Editing an antibody against ferredoxin-thioredoxin reductase

The starting design is an antibody Fv that sits against surface loops of the catalytic chain of ferredoxin-thioredoxin reductase. All structures and binding effects here are computed rather than measured, and they could be mistaken.

Target sequence: MKKQNLVSFPENLEAMRKFSETYAKRTGTFFCIDSSVTAVVIEGLARHKDQYGAPLCPCRHYEDKKAEISATYWNCPCVPMRERRECHCMLFLTPDNEFASDLQEIDKTTLTEQIS

Starting design: VH: QVQLVESGGGVVRPGRSLRLSCAASGFTDTNLRDNWVRQAPGKGLEWVAYIRSVPNVKYYRDSVKGRFTISRDDSKNTLYLQMNSLRTEDTAVYYCARWNFYYSKSSGKLVRKAVWGLGTTVTVSS VL: DIVMTQSPLSLSVTPGEPASISCRSSQSLLFSMRFNLLDWYLQKPGHSPQLLIYLASNRASGVPDRFSGSGSGTEYTLKISRVEAEDVGVYYCMQSLQFPRTFGQGTKLEIK

Modelled complex:
């Protein structure tokens, strides 16, 4: 069926893309050399923001997402990232990290192609 | 086809200086992560220094900080290690190495590429 | 600094027989709950090192399938299912989780 082959993009996809670029530049961090990792994480943040109103980290299992969102600890940029520059999703990587690219910008076309 | 070739090793007295060079050829990547690794006679491998050009980041092992400087000249495709205040414990074969990850579309996985030079010998003795 | 400890430090193997080398780290090498940042290198006599295994378990290009890596966290193993004469040399594990990068002491493999 045609509908099942088309993925509906999250409403907040562009907002999360822009947030990610801004935050990487501000913190001196870089996106992953595998751009599909970056794309999956941004899609996850956007879907959480659409569904729950907050960009809860998409790379963790939660028993109760609403409780975690209220606690704020894992809302992107999460406390480990803000305090230790430690992003468990590999969205924001420090320059010394083996997987860090030299990129702080995310191409819109590449992003939409990789989540389709 | 890719190659790293070191030069500039030699025999020097303690307290003197040497500059090692590492000529790179056949590489097309622009996101370069380069290292110096040394091996004392009959001993194991010891990482010495690292450079990444973009962003410009350098790291050193503690025993060489303040004495050794890693640098690159991108116009010459050459990595350098300036070694000052040399000590007898710096005696080793010095390798340059280029260690990168890239994404392989064919395997769907991150792939490590690690290229090492042939080594250049530094001997520090009185 | 992350200390890398290999055992055994020396290994003598009859051709065709298996070999096993272990590597222990002083702290977990697991990054982002996904990747163990542990590489294995072989340095053949008179040569520079060559990559065998990366991310604990992935064979580098051109490495025969008789080489396999396993492990997670602080414990890692390199196995050779059937040792051949060309496998002679010194094997090193290396962590790339943090700086300084650190190697194990090396394991010398000989044929006997």
């Amino acid at each position: 069926m045609k509908k099942q082959n088309l993925v509906s993009f999250p409403e907040n996809l562009e907002a999360m893309r822009k947030f990610s670029e801004t935050y990487a530049k501000r913190t001196g961090t870089f996106f992953c050399i595998d751009s599909s990792v970056t794309a999956v994480v941004i899609e996850g943040l956007a879907r959480h923001k659409d569904q729950y109103g907050a960009p809860l980290c998409p790379c963790r299992h939660y028993e109760d997402k609403k409780a975690e969102i209220s606690a704020t600890y894992w809302n992107c940029p999460c406390v480990p990232m803000r305090e230790r520059r430690e992003c468990h999703c590999m969205l924001f990587l420090t320059p010394d990290n083996e997987f860090a690219s030299d990129l702080q910008e995310i191409d819109k076309t590449t992003l939409t192609e990789q989540i389709s | 086809q890719v190659q790293l070739v070191e030069s500039g090793g030699g025999v020097v007295r303690p307290g003197r200086s040497l500059r090692l060079s590492c000529a790179a050829s056949g590489f097309t990547d622009t996101n370069l992560r380069d290292n110096w690794v040394r091996q004392a006679p009959g001993k194991g491998l010891e990482w010495v220094a690292y450079i990444r050009s973009v962003p410009n980041v350098k790291y050193y092992r503690d025993s060489v900080k303040g004495r050794f400087t890693i640098s690159r000249d991108d116009s010459k495709n050459t990595l350098y290690l300036q070694m000052n205040s040399l000590r007898t414990e710096d005696t080793a074969v010095y390798y340059c190495a280029r260690w990168n990850f890239y994404y392989s579309k064919s395997s769907g996985k991150l792939v490590r590429k690690a290229v090492w030079g042939l080594g250049t010998t530094v001997t520090v003795s009185s | 600094d992350i200390v890398m400890t290999q055992s055994p430090l020396s290994l003598s193997v009859t051709p065709g027989e298996p070999a096993s080398i272990s590597c222990r780290s002083s702290q977990s090498l697991l990054f982002s709950m996904r990747f163990n940042l542990l590489d294995w290198y072989l340095q053949k006599p008179g040569h520079s090192p060559q990559l065998l295994i990366y991310l604990a378990s992935n064979r580098a290009s051109g490495v025969p399938d008789r080489f396999s890596g396993s492990g997670s966290g602080t414990e890692y193993t390199l196995k050779i299912s059937r040792v051949e004469a060309e496998d002679v040399g010194v094997y090193y594990c290396m962590q790339s989780l943090q700086f300084p990068r650190t190697f194990g002491q090396g394991t010398k493999l000989e044929i006997k």

HC and LC mark the binder's heavy and light chains, numbered sequentially rather than by an antibody scheme. Residues without either label belong to the target. HC Arg33 and HC Arg52 hydrogen-bond to the backbone of the target loop running from Pro95 to Asp102. Within that loop, Glu98 forms salt bridges with HC Arg112 and LC Arg101, while Phe99 lies among hydrophobic side chains from both binder chains. This design is the current lead as the rounds begin.

Round 1. Does HC p.Phe101His weaken or strengthen the binder's grip on the target?

Prediction: It weakens it. In CDR-H3, HC Phe101 rests against Glu98 and Phe99. Histidine keeps both contacts and adds a hydrogen bond to Glu98, but LC Ser96 loses its own bond to that glutamate. The smaller, more polar ring may simply trade one hydrogen bond for another while covering Phe99 less well.

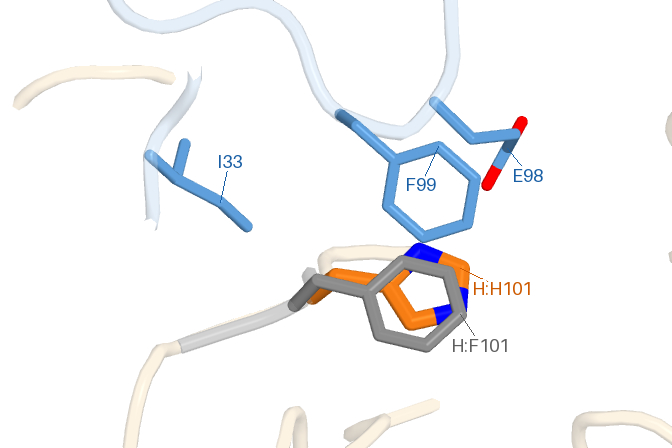
HC p.Phe101His beside target Ile33, Glu98 and Phe99, with the old side chain gray, the new one orange and the target residues blue. In every panel, a dashed line is a polar contact in that particular model; the text follows the consensus of the predictions, so the two can differ.

Round 2. Does combining HC p.Arg33Met with LC p.Arg101His help or hurt?

Prediction: It hurts badly. The variant cannot be placed reliably on the target, so its contacts are unknown. Methionine cannot supply the hydrogen bonds that HC Arg33 in CDR-H1 gives the backbone of Asn97 and Ala100. Histidine, short and mostly neutral, seems a poor substitute in the CDR-L3 salt bridge to Glu98. Either loss could be responsible.

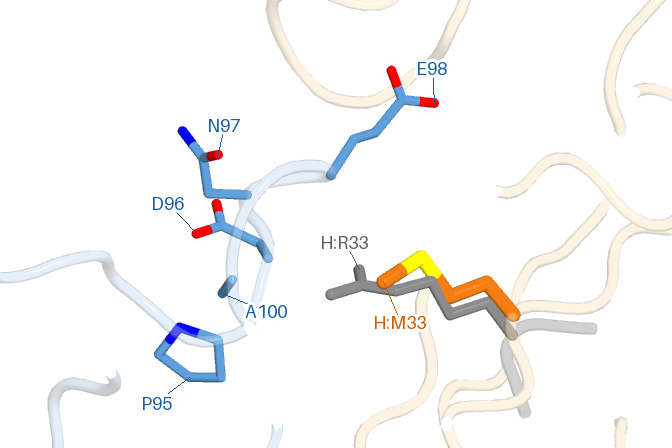
HC p.Arg33Met with target Pro95, Asp96, Asn97, Glu98 and Ala100.

Round 3. How does HC p.Pro55Val affect recognition of the target?

Prediction: Recognition improves, and this variant becomes the current lead. Valine lies against Phe30 and Pro95, just as proline does, and nearby HC Tyr59 gains a hydrogen bond to Asp96. Removing proline's backbone constraint may let CDR-H2 settle more comfortably while keeping a hydrophobic contact.

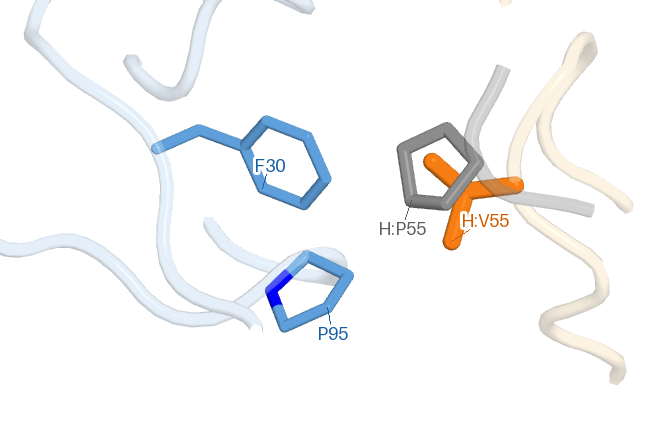
HC p.Pro55Val with target Phe30 and Pro95.

Round 4. Do HC p.Phe101Tyr and LC p.Arg34Lys together loosen or tighten the grip?

Prediction: Neither, the grip is essentially unchanged, and the edits are not kept. Tyrosine preserves the ring's contacts with Glu98 and Phe99. LC Arg34 in CDR-L1 only grazes Val37 and Met90, so probably little is lost when lysine finds no lasting partner. HC Val54 also picks up a contact with Asp102, without evident benefit.

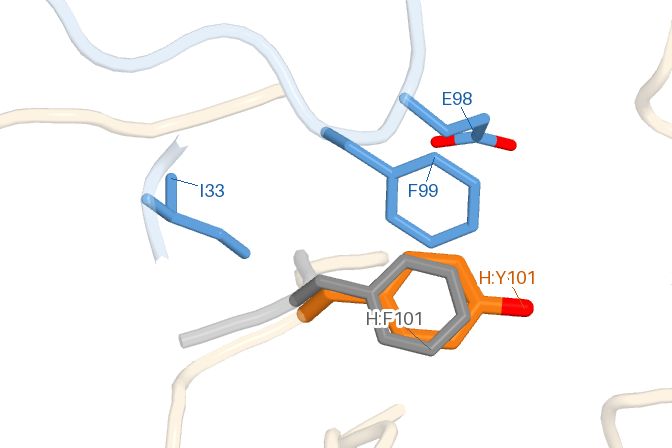
HC p.Phe101Tyr with target Ile33, Glu98 and Phe99.

Round 5. Does HC p.Arg33Leu with HC p.Tyr102Phe help or hurt?

Prediction: It hurts greatly. Leucine touches Glu98 but cannot replace arginine's hydrogen bonds to the Asn97 and Ala100 backbone. Either ring at HC 102 in CDR-H3 merely brushes Ile33, so the arginine is the likelier cause, though it is not tested alone.

The surrounding contacts shift too. HC Arg52 gains a salt bridge to Asp102, HC Val54 meets that same residue, and LC Arg101 bonds to the Asp96 backbone. Meanwhile HC Val55 leaves Pro95, and the hydrogen bonds from HC Tyr59 to Asp96 and LC Ser96 to Glu98 disappear.

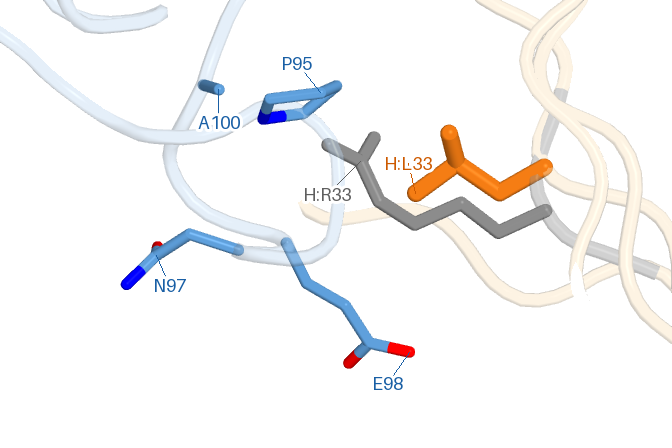
HC p.Arg33Leu with target Pro95, Asn97, Glu98 and Ala100.

Round 6. What does HC p.Phe101Tyr alone do to recognition?

Prediction: Recognition looks essentially the same, so the current lead keeps phenylalanine. Both rings contact Glu98 and Phe99, and the hydroxyl adds no bond to the target. Taken with the histidine result, this suggests that a six-membered aromatic ring suits the position.

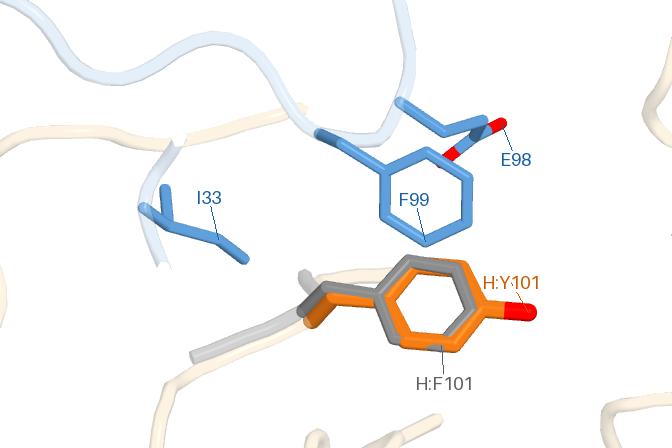
HC p.Phe101Tyr beside target Ile33, Glu98 and Phe99.

Round 7. Do HC p.Val55Ile and HC p.Arg112Gly weaken or strengthen the grip?

Prediction: They weaken it sharply, and no dependable bound arrangement emerges. Isoleucine adds a little bulk where valine meets Phe30 and Pro95. Glycine removes the CDR-H3 side chain that pairs with Glu98 and makes the backbone more flexible. That looks the more damaging edit, but the two effects cannot be separated.

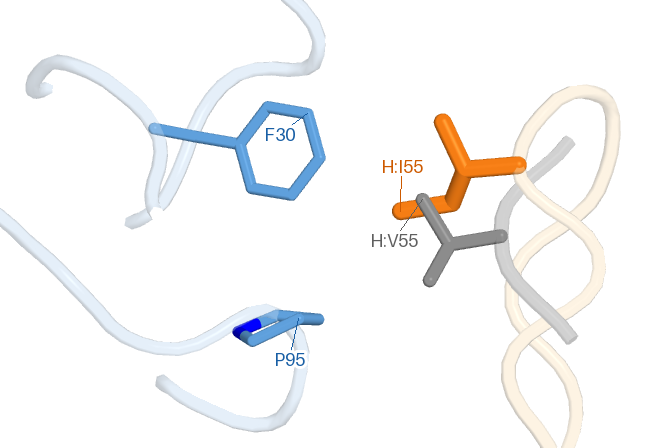
HC p.Val55Ile with target Phe30 and Pro95.

Round 8. Does pairing HC p.Arg33Tyr with HC p.Arg52Tyr help or hurt?

Prediction: It hurts severely, leaving the binder's placement uncertain. In the current lead, HC Arg33 bonds to the backbone of Asn97 and Ala100, and HC Arg52 in CDR-H2 to that of Pro95, Ala100 and Ser101. Arginine offers several hydrogen-bond donors on a flexible arm, an arrangement that tyrosine's rigid ring and lone hydroxyl probably cannot reproduce.

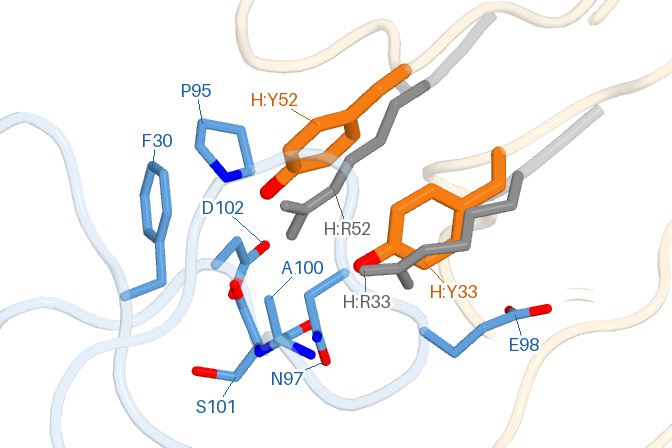
HC p.Arg33Tyr and HC p.Arg52Tyr, overlaid on the earlier design's pose, with target residues including Pro95, Asn97, Ala100 and Ser101.

Round 9. What is the effect of HC p.Asn31Tyr on recognition?

Prediction: Recognition suffers. This CDR-H1 asparagine hydrogen-bonds to the Ala100 backbone, whereas tyrosine leans on Ile33, Ser101 and Asp102. HC Arg33 exchanges its Asn97 bond for one to the Ser101 backbone and a salt bridge with Asp102. HC Arg52 meets Phe30 but loses its Ala100 bond, and HC Val55 leaves Pro95. The bulky ring appears to disturb its neighbours' hold on the loop.

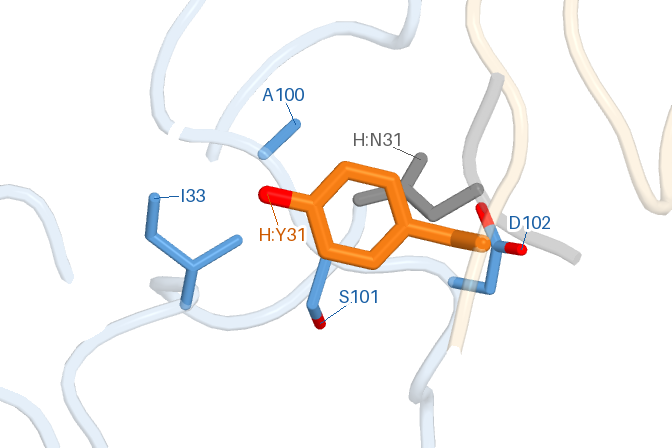
HC p.Asn31Tyr with target Ile33, Ala100, Ser101 and Asp102.

Round 10. Is the grip weaker or stronger with LC p.Arg101Lys?

Prediction: Neither, it is about the same, and arginine stays. Lysine maintains the salt bridge with Glu98, suggesting that this position needs a positive charge with enough reach more than it needs arginine's particular shape.

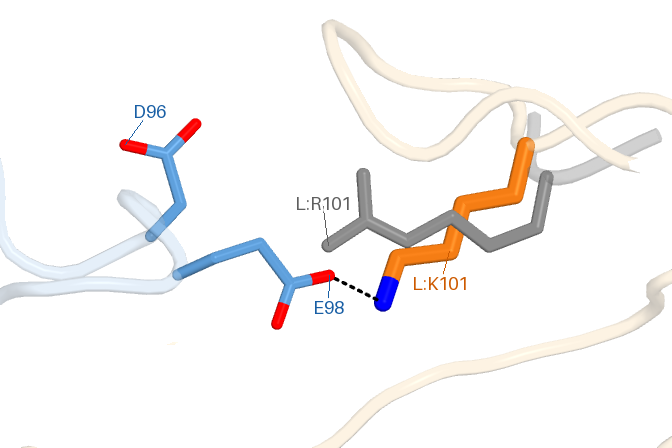
LC p.Arg101Lys with target Asp96 and Glu98.

Round 11. Do HC p.Arg112Lys and LC p.Ser32Asp help or hurt?

Prediction: They hurt. Here lysine fails to preserve the salt bridge and scarcely reaches Glu98. In CDR-L1, aspartate keeps serine's contact with Met90 but loses the hydrogen bond to the His88 backbone, plausibly because it lacks a donor group. Either change may contribute.

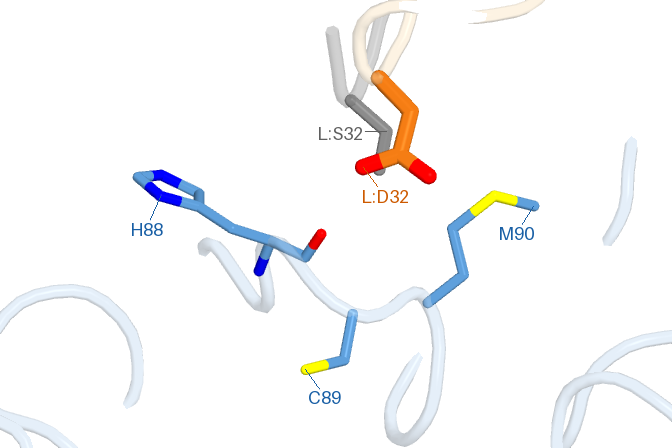
LC p.Ser32Asp with target His88, Cys89 and Met90.

Round 12. How does recognition respond to HC p.Tyr102Ile with LC p.Ser32Met?

Prediction: Recognition suffers. Isoleucine, like tyrosine, only skims Ile33. Methionine lies along Glu86, Cys87 and His88, giving up serine's His88 backbone bond and Met90 contact, while HC Val54 gains contact with Asp102. Both replacements for LC Ser32 lose the same bond, which suggests that it matters, although neither is tested alone.

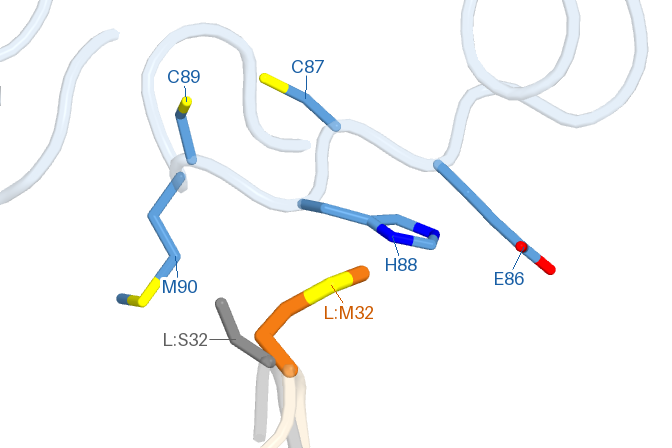
LC p.Ser32Met with target Glu86, Cys87, His88, Cys89 and Met90.

Round 13. Does LC p.Leu37Phe weaken or strengthen the grip?

Prediction: It strengthens it, and the edit joins HC Val55 in the current lead. Leucine at this CDR-L1 position touches Phe99, while phenylalanine reaches Glu98 as well. The larger ring probably fills the space beside them more fully. The gain comes even though HC Val55 slips off Pro95 and HC Tyr59 loses its bond to Asp96.

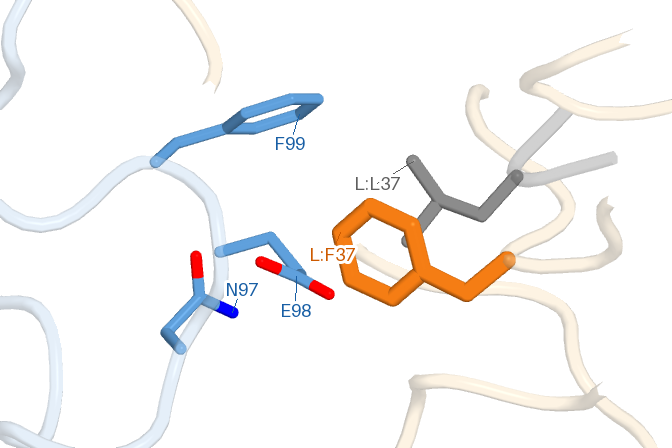
LC p.Leu37Phe with target Asn97, Glu98 and Phe99.

Round 14. Does HC p.Val57Leu with HC p.Phe101His help or hurt?

Prediction: It hurts. Leucine in CDR-H2 keeps valine's contact with Pro95 and extends to Asp96. Histidine still meets Glu98 and Phe99, but LC Ser96 again loses its hydrogen bond to Glu98. The resemblance to round 1 points to histidine, leaving leucine's own effect unknown.

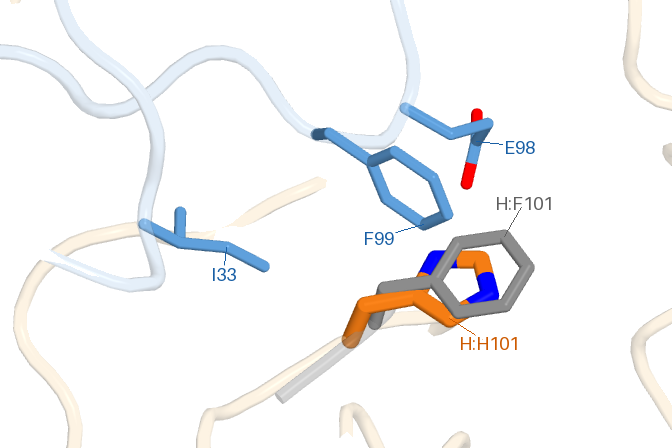
HC p.Phe101His with target Ile33, Glu98 and Phe99.

Round 15. What do HC p.Asn31Asp and HC p.Lys58Ile together do to recognition?

Prediction: Recognition improves, and both edits enter the current lead. Aspartate gives up asparagine's bond to the Ala100 backbone and sits near the similarly charged Asp102, which is normally unfavorable. Neither lysine nor isoleucine at HC 58 in CDR-H2 holds a lasting contact with the target, although neighbouring HC Tyr59 regains its bond to Asp96. These contacts do not clearly explain the gain, and neither edit can be credited alone.

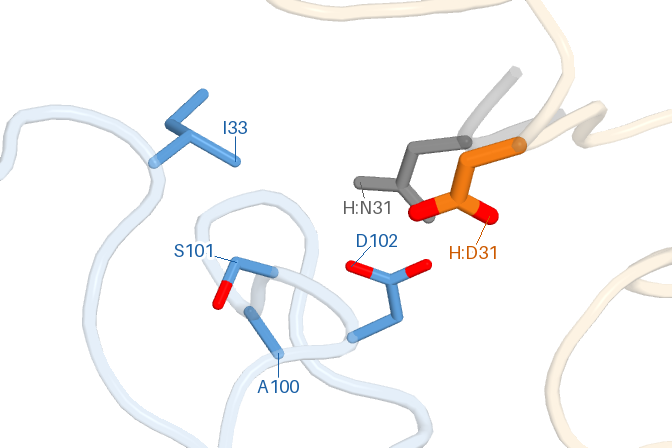
HC p.Asn31Asp with target Ile33, Ala100, Ser101 and Asp102.

The best design overall carries HC p.Asn31Asp, HC p.Pro55Val, HC p.Lys58Ile and LC p.Leu37Phe. It is predicted to be far better than the start, and its interface is modelled with confidence.

Final design: VH: QVQLVESGGGVVRPGRSLRLSCAASGFTDTDLRDNWVRQAPGKGLEWVAYIRSVVNVIYYRDSVKGRFTISRDDSKNTLYLQMNSLRTEDTAVYYCARWNFYYSKSSGKLVRKAVWGLGTTVTVSS VL: DIVMTQSPLSLSVTPGEPASISCRSSQSLLFSMRFNFLDWYLQKPGHSPQLLIYLASNRASGVPDRFSGSGSGTEYTLKISRVEAEDVGVYYCMQSLQFPRTFGQGTKLEIK

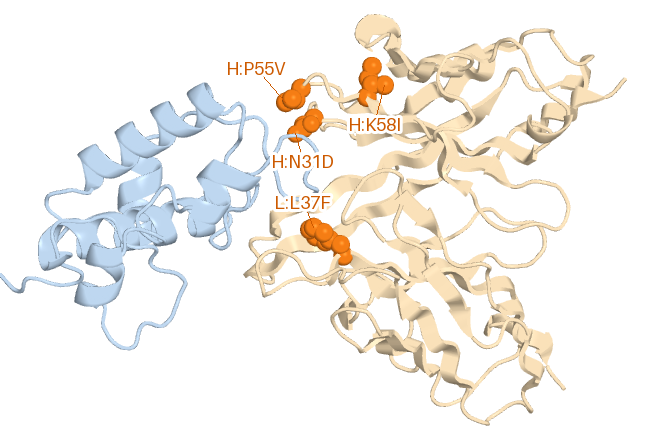
The whole final complex, with the target pale blue, the binder pale orange and the side chains that differ from the start as orange spheres.

The predictions favor a binder that holds the target's Pro95 to Asp102 loop by both backbone and side chains. Arginines at HC 33 and HC 52 supply the backbone hydrogen bonds. Glu98 takes a hydrogen bond from LC Ser96 and positive charges from arginine at HC 112 and arginine or lysine at LC 101. Around Phe99, the preferred lining is hydrophobic, with phenylalanine at LC 37 and phenylalanine or tyrosine at HC 101. Elsewhere, the predictions favor valine over proline at HC 55, serine at LC 32 for the His88 backbone, and HC Asp31 together with HC Ile58.

They argue against histidine at HC 101, a bulky tyrosine at HC 31 and, on the evidence of paired edits, replacements that sacrifice the arginines' backbone bonds, the Glu98 salt bridges or the bond to His88.